# Sequence variants of a minibinder against a FeoA family protein

The target was a FeoA family protein from Desulfovibrionaceae.

Target sequence: MSLHKTLSSVGSGQTAFVIAIDADNKAKIRLESMGIIPGIEVDVLNNASGPLIVSVGEGRIMVERRVAKRVLVA

Starting minibinder sequence: MSLKEKLKKAAEERIKPKDEDVYEELLDEIDDYFDGEIDIDEAAAAWFSAEQEGIGLDADKSKLTDEELVAEKREKFQDLLEEVDQ

Predicted structure:
């Protein structure tokens, strides 16, 4: 059974370590262009009912839930 | 034409020429919104992310709180819905 959760389930104010991206190559390229790649920590700033807002580096980005569900984290 | 069909037509006109795969994904999100499976904030994020070719929305309009940023996109999406519904 999988022990990983996805970025979409990480609560506001929590940090997540990106393990892998469960998506096709095109989707991986898009996530990588936003700075979401395996081995990086992301801070989840807002996770309520709408899209997530996360901090990667110095910027904030808004991540759709369907995209966040493809990012496996620890 | 229903509002959903009008919005899909706007996606065909505005998004499809930029990236057909992004356009097809956006059609699914539009269906989910009108079926009640995602809320308006998720739909707004999907639309404006698609306009930027799937690149994450730059939040470096640094004076907005996270909640204000989400609300800004919701308001823009509501304006879009009114625009296409005329």
């Amino acid at each position: 059974m999988s022990l990983h959760k996805t970025l979409s389930s990480v609560g506001s104010g929590q940090t997540a370590f990106v393990i892998a991206i469960d998506a096709d190559n095109k989707a991986k390229i898009r996530l990588e262009s936003m700075g979401i790649i395996p081995g990086i920590e992301v801070d989840v700033l807002n996770n309520a009912s709408g899209p997530l807002i996360v901090s990667v580096g110095e910027g904030r980005i808004m991540v759709e839930r369907r995209v966040a569900k493809r990012v496996l984290v620890a | 034409m229903s509002l959903k069909e009008k919005l899909k037509k706007a996606a065909e006109e505005r998004i499809k020429p930029k990236d057909e795969d992004v356009y097809e994904e956006l059609l699914d999100e539009i269906d989910d919104y009108f079926d009640g499976e995602i809320d308006i904030d998720e739909a707004a994020a999907a639309w404006f992310s698609a306009e930027q070719e799937g690149i994450g929305l730059d939040a470096d309009k640094s004076k907005l709180t996270d909640e204000e940023l989400v609300a800004e996109k919701r308001e823009k999406f509501q304006d879009l819905l009114e625009e296409v519904d005329q």

All structures, contacts and changes in binding described here were computed predictions, and none was measured experimentally.

## Trial 1

Tyrosine in place of Ala45, in the binder's third helix, was predicted to be damaging relative to the starting design, which remained the parent sequence (the best design so far). Ala45 had rested against target Pro51. The variant could not be placed reliably on the target, so crowding by the aromatic ring is only a possible explanation.

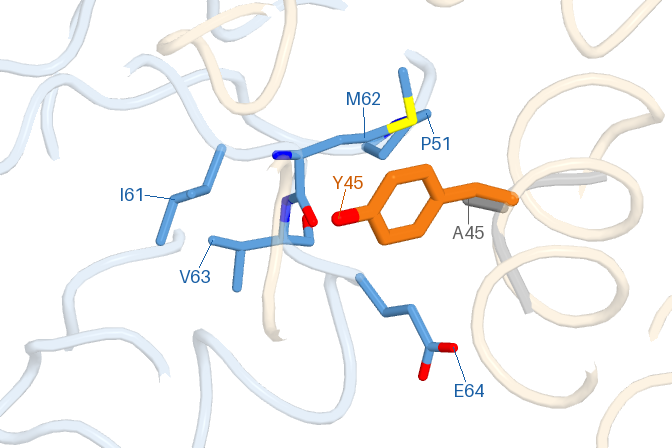
Tyrosine (orange) in place of Ala45 (gray), overlaid on the parent pose, with target Pro51, Met62 and Glu64 among the residues in blue. Throughout, dashed lines are the polar contacts of just the one model drawn; some don't hold up in repeat predictions, and the text doesn't count them.

## Trial 2

Aspartate in place of Ala45 underperformed in silico and was dropped. Again no dependable binding pose emerged. A carboxylate would be costly to bury against target Pro51, and the two results together suggest that this site prefers a small, nonpolar side chain.

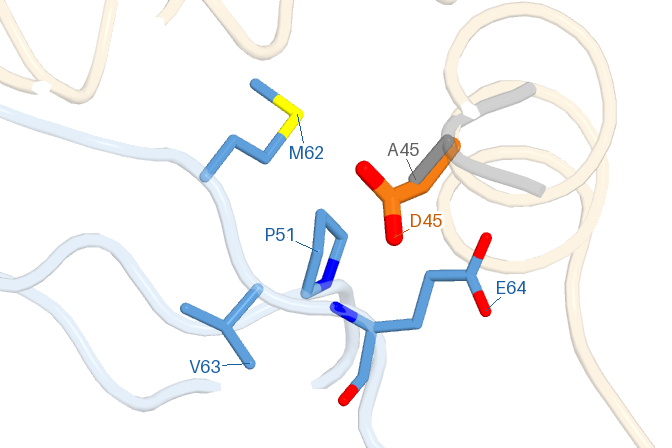
Aspartate in place of Ala45, overlaid on the parent pose near target Pro51, Met62 and Glu64.

## Trial 3

Leucine in place of Asp41, combined with glutamate in place of Thr65, was expected to give a weaker binder, and neither was kept. Binder Asp41, in helix 3, had only grazed target Gly50 and Pro51, as the loop residue Thr65 had grazed target Arg60. These marginal contacts did not explain the result, the variant's pose was uncertain, and either mutation could have been responsible.

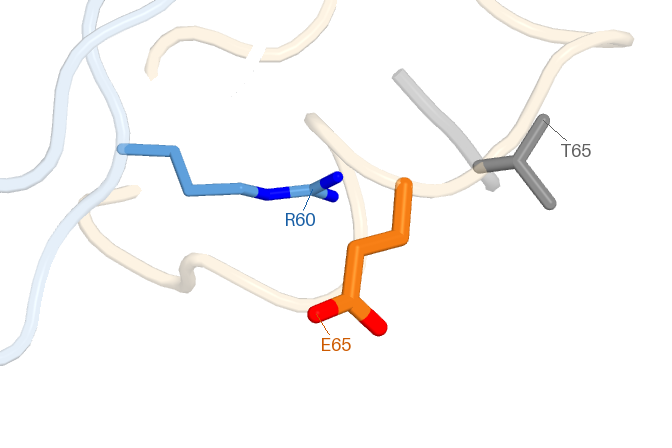
Glutamate in place of Thr65, overlaid on the parent pose beside target Arg60.

## Trial 4

With serine in place of Asp60, in the loop between binder helices 3 and 4, the modelled interface improved, and the mutation was carried forward. The aspartate had made no persistent contact. Serine lay against target Gly59 and hydrogen-bonded to the backbone of target Arg60 through both its main chain and its side chain. Binder Ser62 also gained a backbone hydrogen bond to that arginine, and binder Ile55 met target Leu31. A small, neutral hydroxyl probably suited the edge of the target strand better than a carboxylate, letting the loop settle.

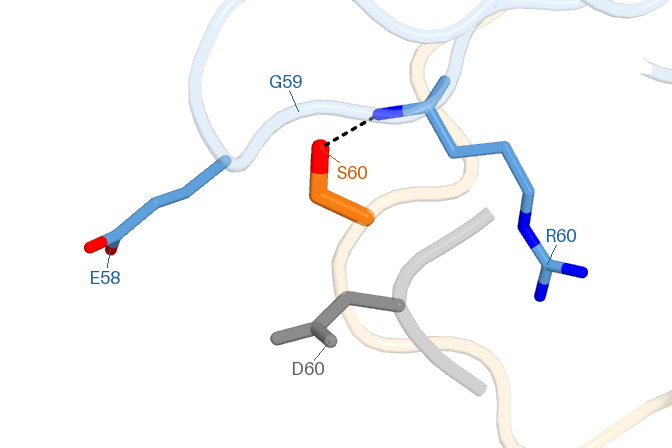
Serine in place of Asp60, with target Glu58, Gly59 and Arg60.

## Trial 5

Proline in place of Ile55, in the same loop, outperformed the parent sequence by a wide margin in silico and was adopted. Both side chains nestled among target Ala27, Arg30, Leu31 and Val67, but proline added a backbone hydrogen bond to Arg30. Binder Gly56 gained one to the same arginine, and binder Ser49 bonded to target Glu64. The salt bridge from binder Asp19 to target Arg30 was lost, as was a backbone hydrogen bond from binder Ala59 to target Arg60. The ring may have held the loop in a favorable shape while preserving nonpolar contact.

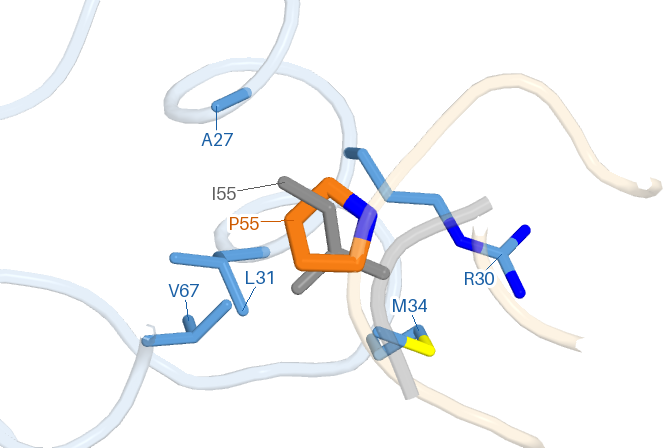
Proline in place of Ile55, with target Ala27, Arg30, Leu31 and Val67.

## Trial 6

Valine in place of the loop residue Ala59 was predicted to be advantageous and joined the parent sequence. It kept alanine's main-chain pairing with target Arg60 and added packing against target Arg60 and Ile61. Elsewhere, binder Asp21 formed a salt bridge with target Lys26, binder Ala45 reached target Met62, and binder Gln52 hydrogen-bonded to target Arg30. Valine favors extended backbones and offers more nonpolar surface, both plausible benefits alongside a strand.

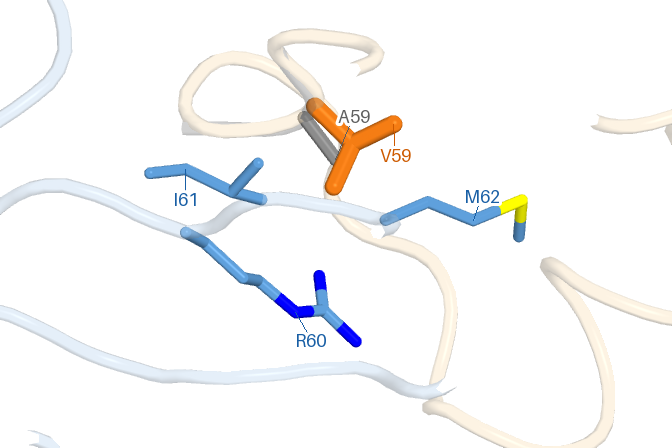
Valine in place of Ala59, with target Arg60, Ile61 and Met62.

## Trial 7

With aspartate in place of Pro55, the modelled interface deteriorated sharply, so proline stayed. Aspartate still touched target Ala27, Leu31 and Val67, but exchanged the packing and backbone hydrogen bond at target Arg30 for a salt bridge. Binder Glu42, Ser49 and Gln52 lost hydrogen bonds, and binder Glu29 and Glu42 came close to the like-charged target Glu64. The salt bridge apparently could not compensate for putting a charge in a nonpolar patch that had accepted isoleucine and proline.

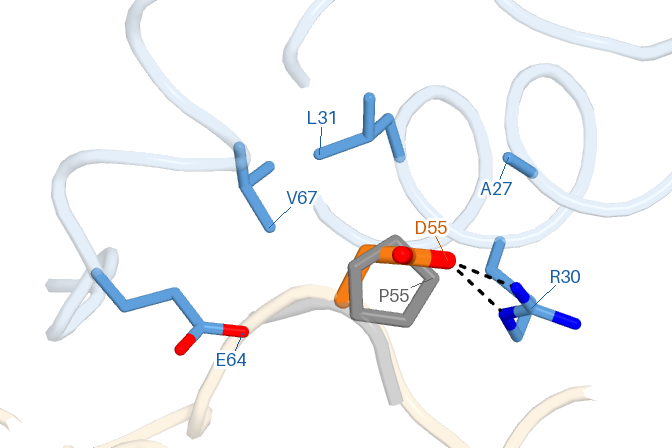
Aspartate in place of Pro55, with target Ala27, Arg30, Leu31 and Val67.

## Trial 8

Asparagine in place of Asp19, in an earlier binder loop, was predicted to be harmless, but offered no gain and was not kept. The neutral amide gave up the salt bridge to target Lys26 and found no lasting partner. That ion pair therefore seemed dispensable, perhaps because binder Asp21 also engaged the lysine.

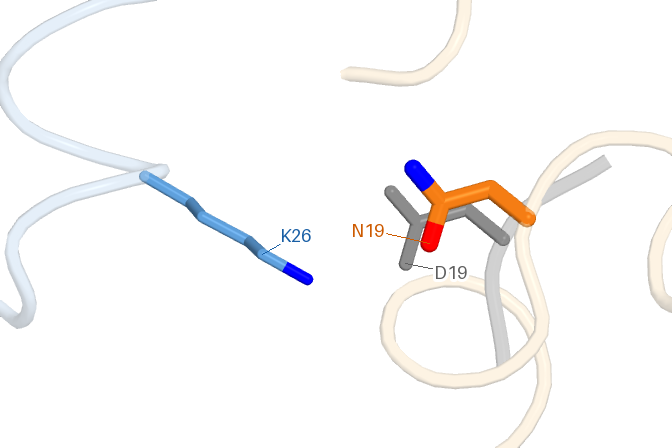
Asparagine in place of Asp19, with target Lys26.

## Trial 9

Glutamate in place of Asp41 performed about as well as the parent sequence in silico and was not adopted. Either acid only brushed target Gly50 and Pro51, consistent with a peripheral position. Binder Gln52 lost its backbone hydrogen bond to target Arg30 without evident cost.

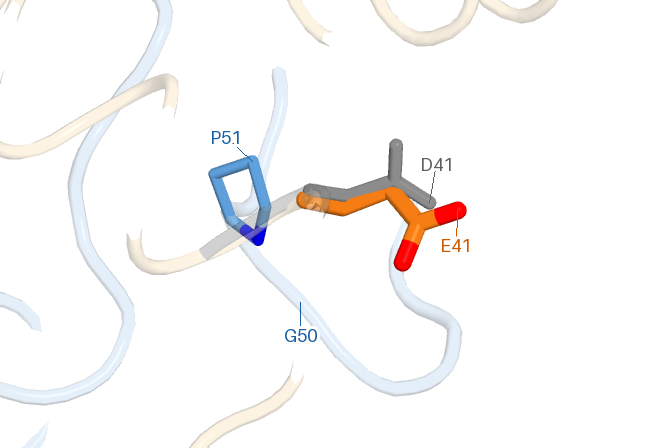
Glutamate in place of Asp41, with target Gly50 and Pro51.

## Trial 10

Tyrosine in place of Leu64, together with alanine in place of Val70, was expected to give a much weaker binder, and both were discarded. Loop position 64 retained its backbone hydrogen bond to target Arg60, and binder Val59 gained one. In helix 4, Val70 had lightly touched target Ile53 and Met62, whereas alanine reached only Met62. These modest changes hardly explained so large an effect. Packing within the binder may have suffered, but neither mutation was tested alone.

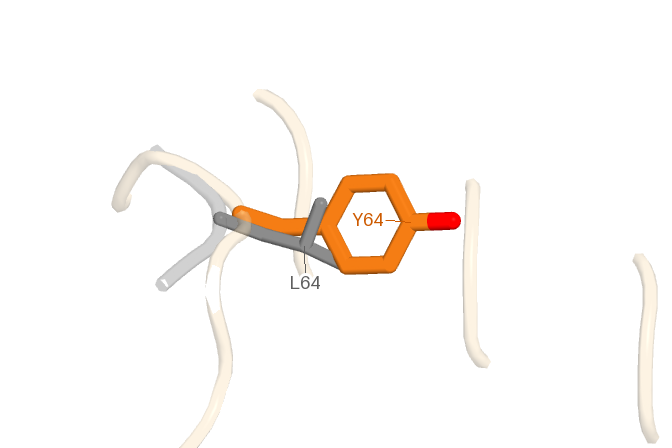
Tyrosine in place of Leu64, with no target residue near enough to be shown.

## Trial 11

Alanine in place of Gly56 was predicted to be very harmful and was rejected. The backbone of this loop glycine had hydrogen-bonded to target Arg30 and Glu64, while alanine instead pressed against target Met34 and Val63. Hydrogen bonds from binder Glu42, Ser49 and Gln52 disappeared, and binder Glu29 approached the acidic target Glu64. Even a methyl group seemed enough to displace the backbone from its polar partners.

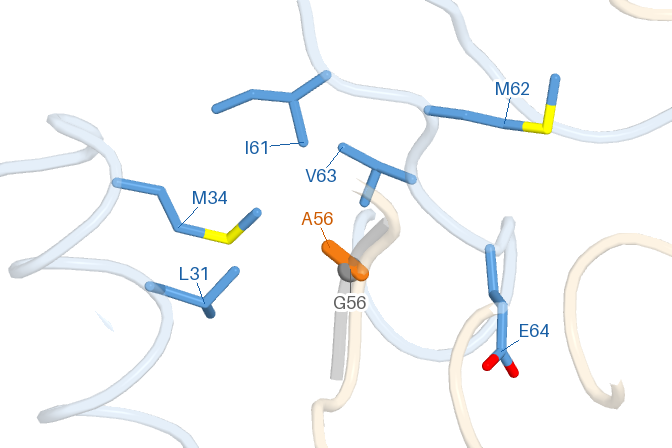
Alanine in place of Gly56, with target Met34, Val63, Glu64 and their neighbors.

## Trial 12

Glutamate in place of the loop residue Asp58 underperformed in silico, leaving the parent sequence unchanged. Aspartate had made glancing contact with target Arg30, Met34 and Arg60. Glutamate no longer touched Arg30, and binder Gln52 lost a hydrogen bond to it. The shorter acid may have helped to orient this arginine, although such faint contacts are weak evidence.

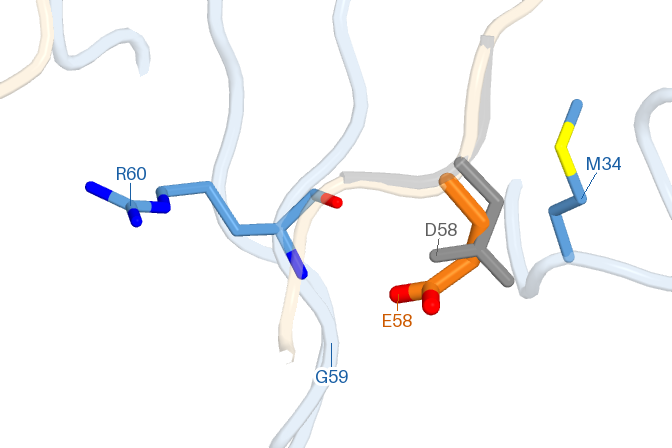
Glutamate in place of Asp58, with target Met34, Gly59 and Arg60.

## Trial 13

Tyrosine in place of Gly54 was predicted to be severely damaging and was not retained. Both residues only skimmed target Arg30, but the hydrogen bonds from binder Gln52 and Pro55 to that arginine were lost. The effect was probably indirect: glycine permits backbone angles that are unfavorable for tyrosine, and the loop may have depended on them.

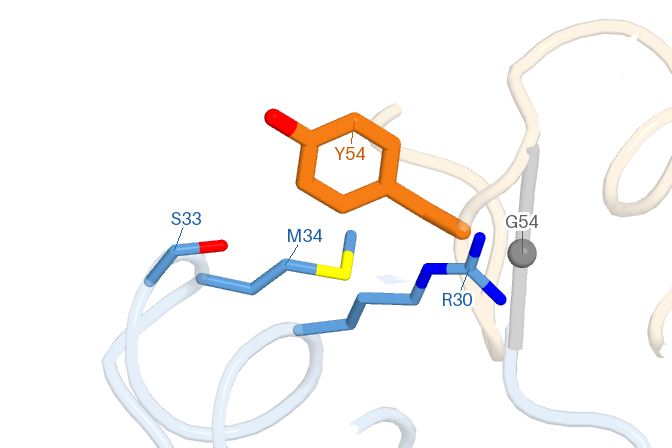
Tyrosine in place of Gly54, with target Arg30, Ser33 and Met34.

## Trial 14

Threonine in place of Ser60 was predicted to be tolerated without benefit, so serine remained. Threonine reproduced both the contact with target Gly59 and the hydrogen bonds to the backbone of target Arg60. This supported the inference that a small hydroxyl-bearing side chain was what mattered here.

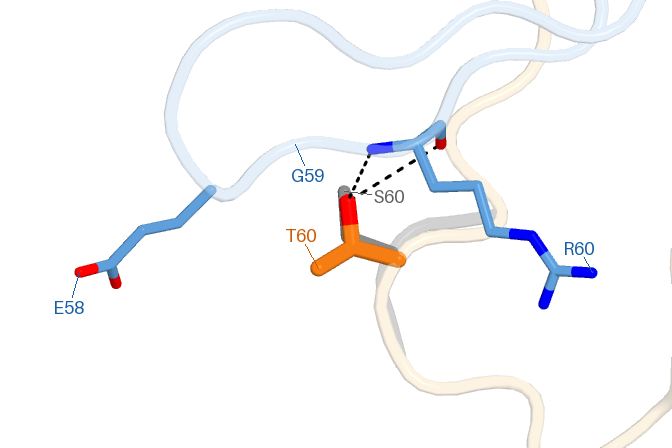
Threonine in place of Ser60, with target Glu58, Gly59 and Arg60.

## Trial 15

The variant with glycine in place of Glu53 and proline in place of Asp66 was expected to be a stronger binder and became the parent sequence. Loop position 53 stayed at the fringe of target Arg30. At the start of helix 4, proline preserved the packing against target Leu45 and Ile53 but gave up a salt bridge to target Arg60. Binder Val70 replaced binder Leu69 against target Ile53, and binder Glu29 lost its packing with target Arg66. Proline may have suited the helix start and its nonpolar neighbors, or glycine may have relaxed the loop; their contributions could not be separated.

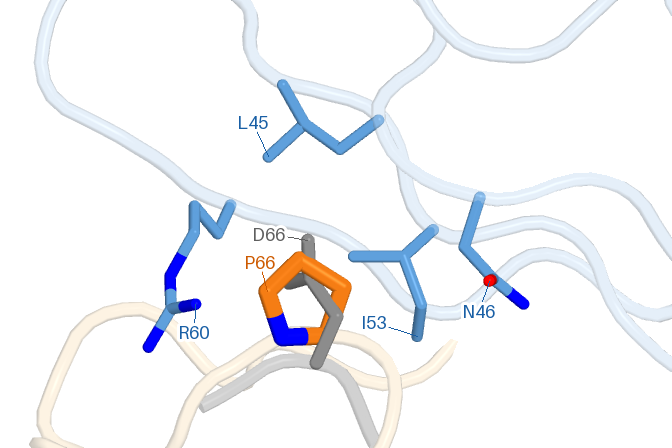
Proline in place of Asp66, with target Leu45, Asn46, Ile53 and Arg60.

## Trial 16

With arginine in place of Glu67, in helix 4, the modelled interface neither improved nor deteriorated appreciably, and the mutation was left out. Both side chains made only slight contact with target Asn46, which probably explains why reversing the charge mattered little.

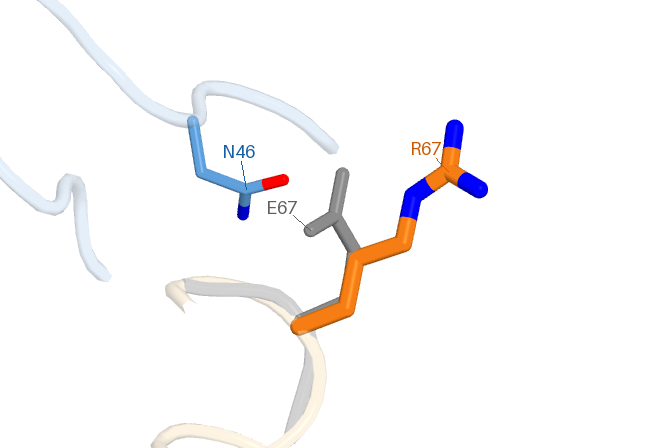
Arginine in place of Glu67, with target Asn46.

## Final design and predicted preferences

The highest-ranked variant came from trial 15 and was expected to be a far stronger binder than the starting design. It carried Gly53, Pro55, Val59, Ser60 and Pro66.

Final sequence: MSLKEKLKKAAEERIKPKDEDVYEELLDEIDDYFDGEIDIDEAAAAWFSAEQGGPGLDVSKSKLTPEELVAEKREKFQDLLEEVDQ

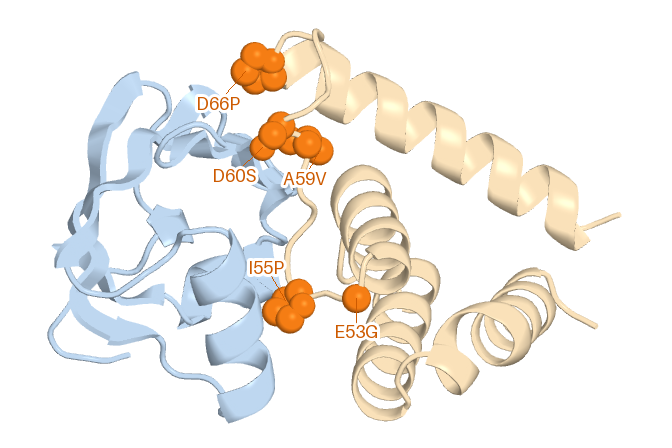
The final complex, with the target in pale blue, the binder in pale orange and side chains that differ from the start as orange spheres.

The predictions favored an interface centered on the binder loop between helices 3 and 4, whose backbone engaged target Arg30 and Glu64 and paired with the target strand from Arg60 to Met62. In that loop they favored glycine at 54 and 56, proline at 55 against the target's nonpolar helical patch, aspartate over glutamate at 58, valine at 59, and serine or threonine at 60. Binder Leu57, which was never varied, also paired with and lay against target Met62.

Around the loop, the preferred design set compact nonpolar side chains on the target: Ala45 on target Pro51 and Met62, and Pro66 and Val70 on target Ile53, although the last two positions were changed only in double mutants. Acidic binder residues faced target Lys26 and Arg66, while binder positions 19, 41 and 67 each tolerated the single substitution tried. The predictions argued against bulk or negative charge at 45, a carboxylate at 55, side chains at 54 or 56, and the combinations of Tyr64 with Ala70 and Leu41 with Glu65.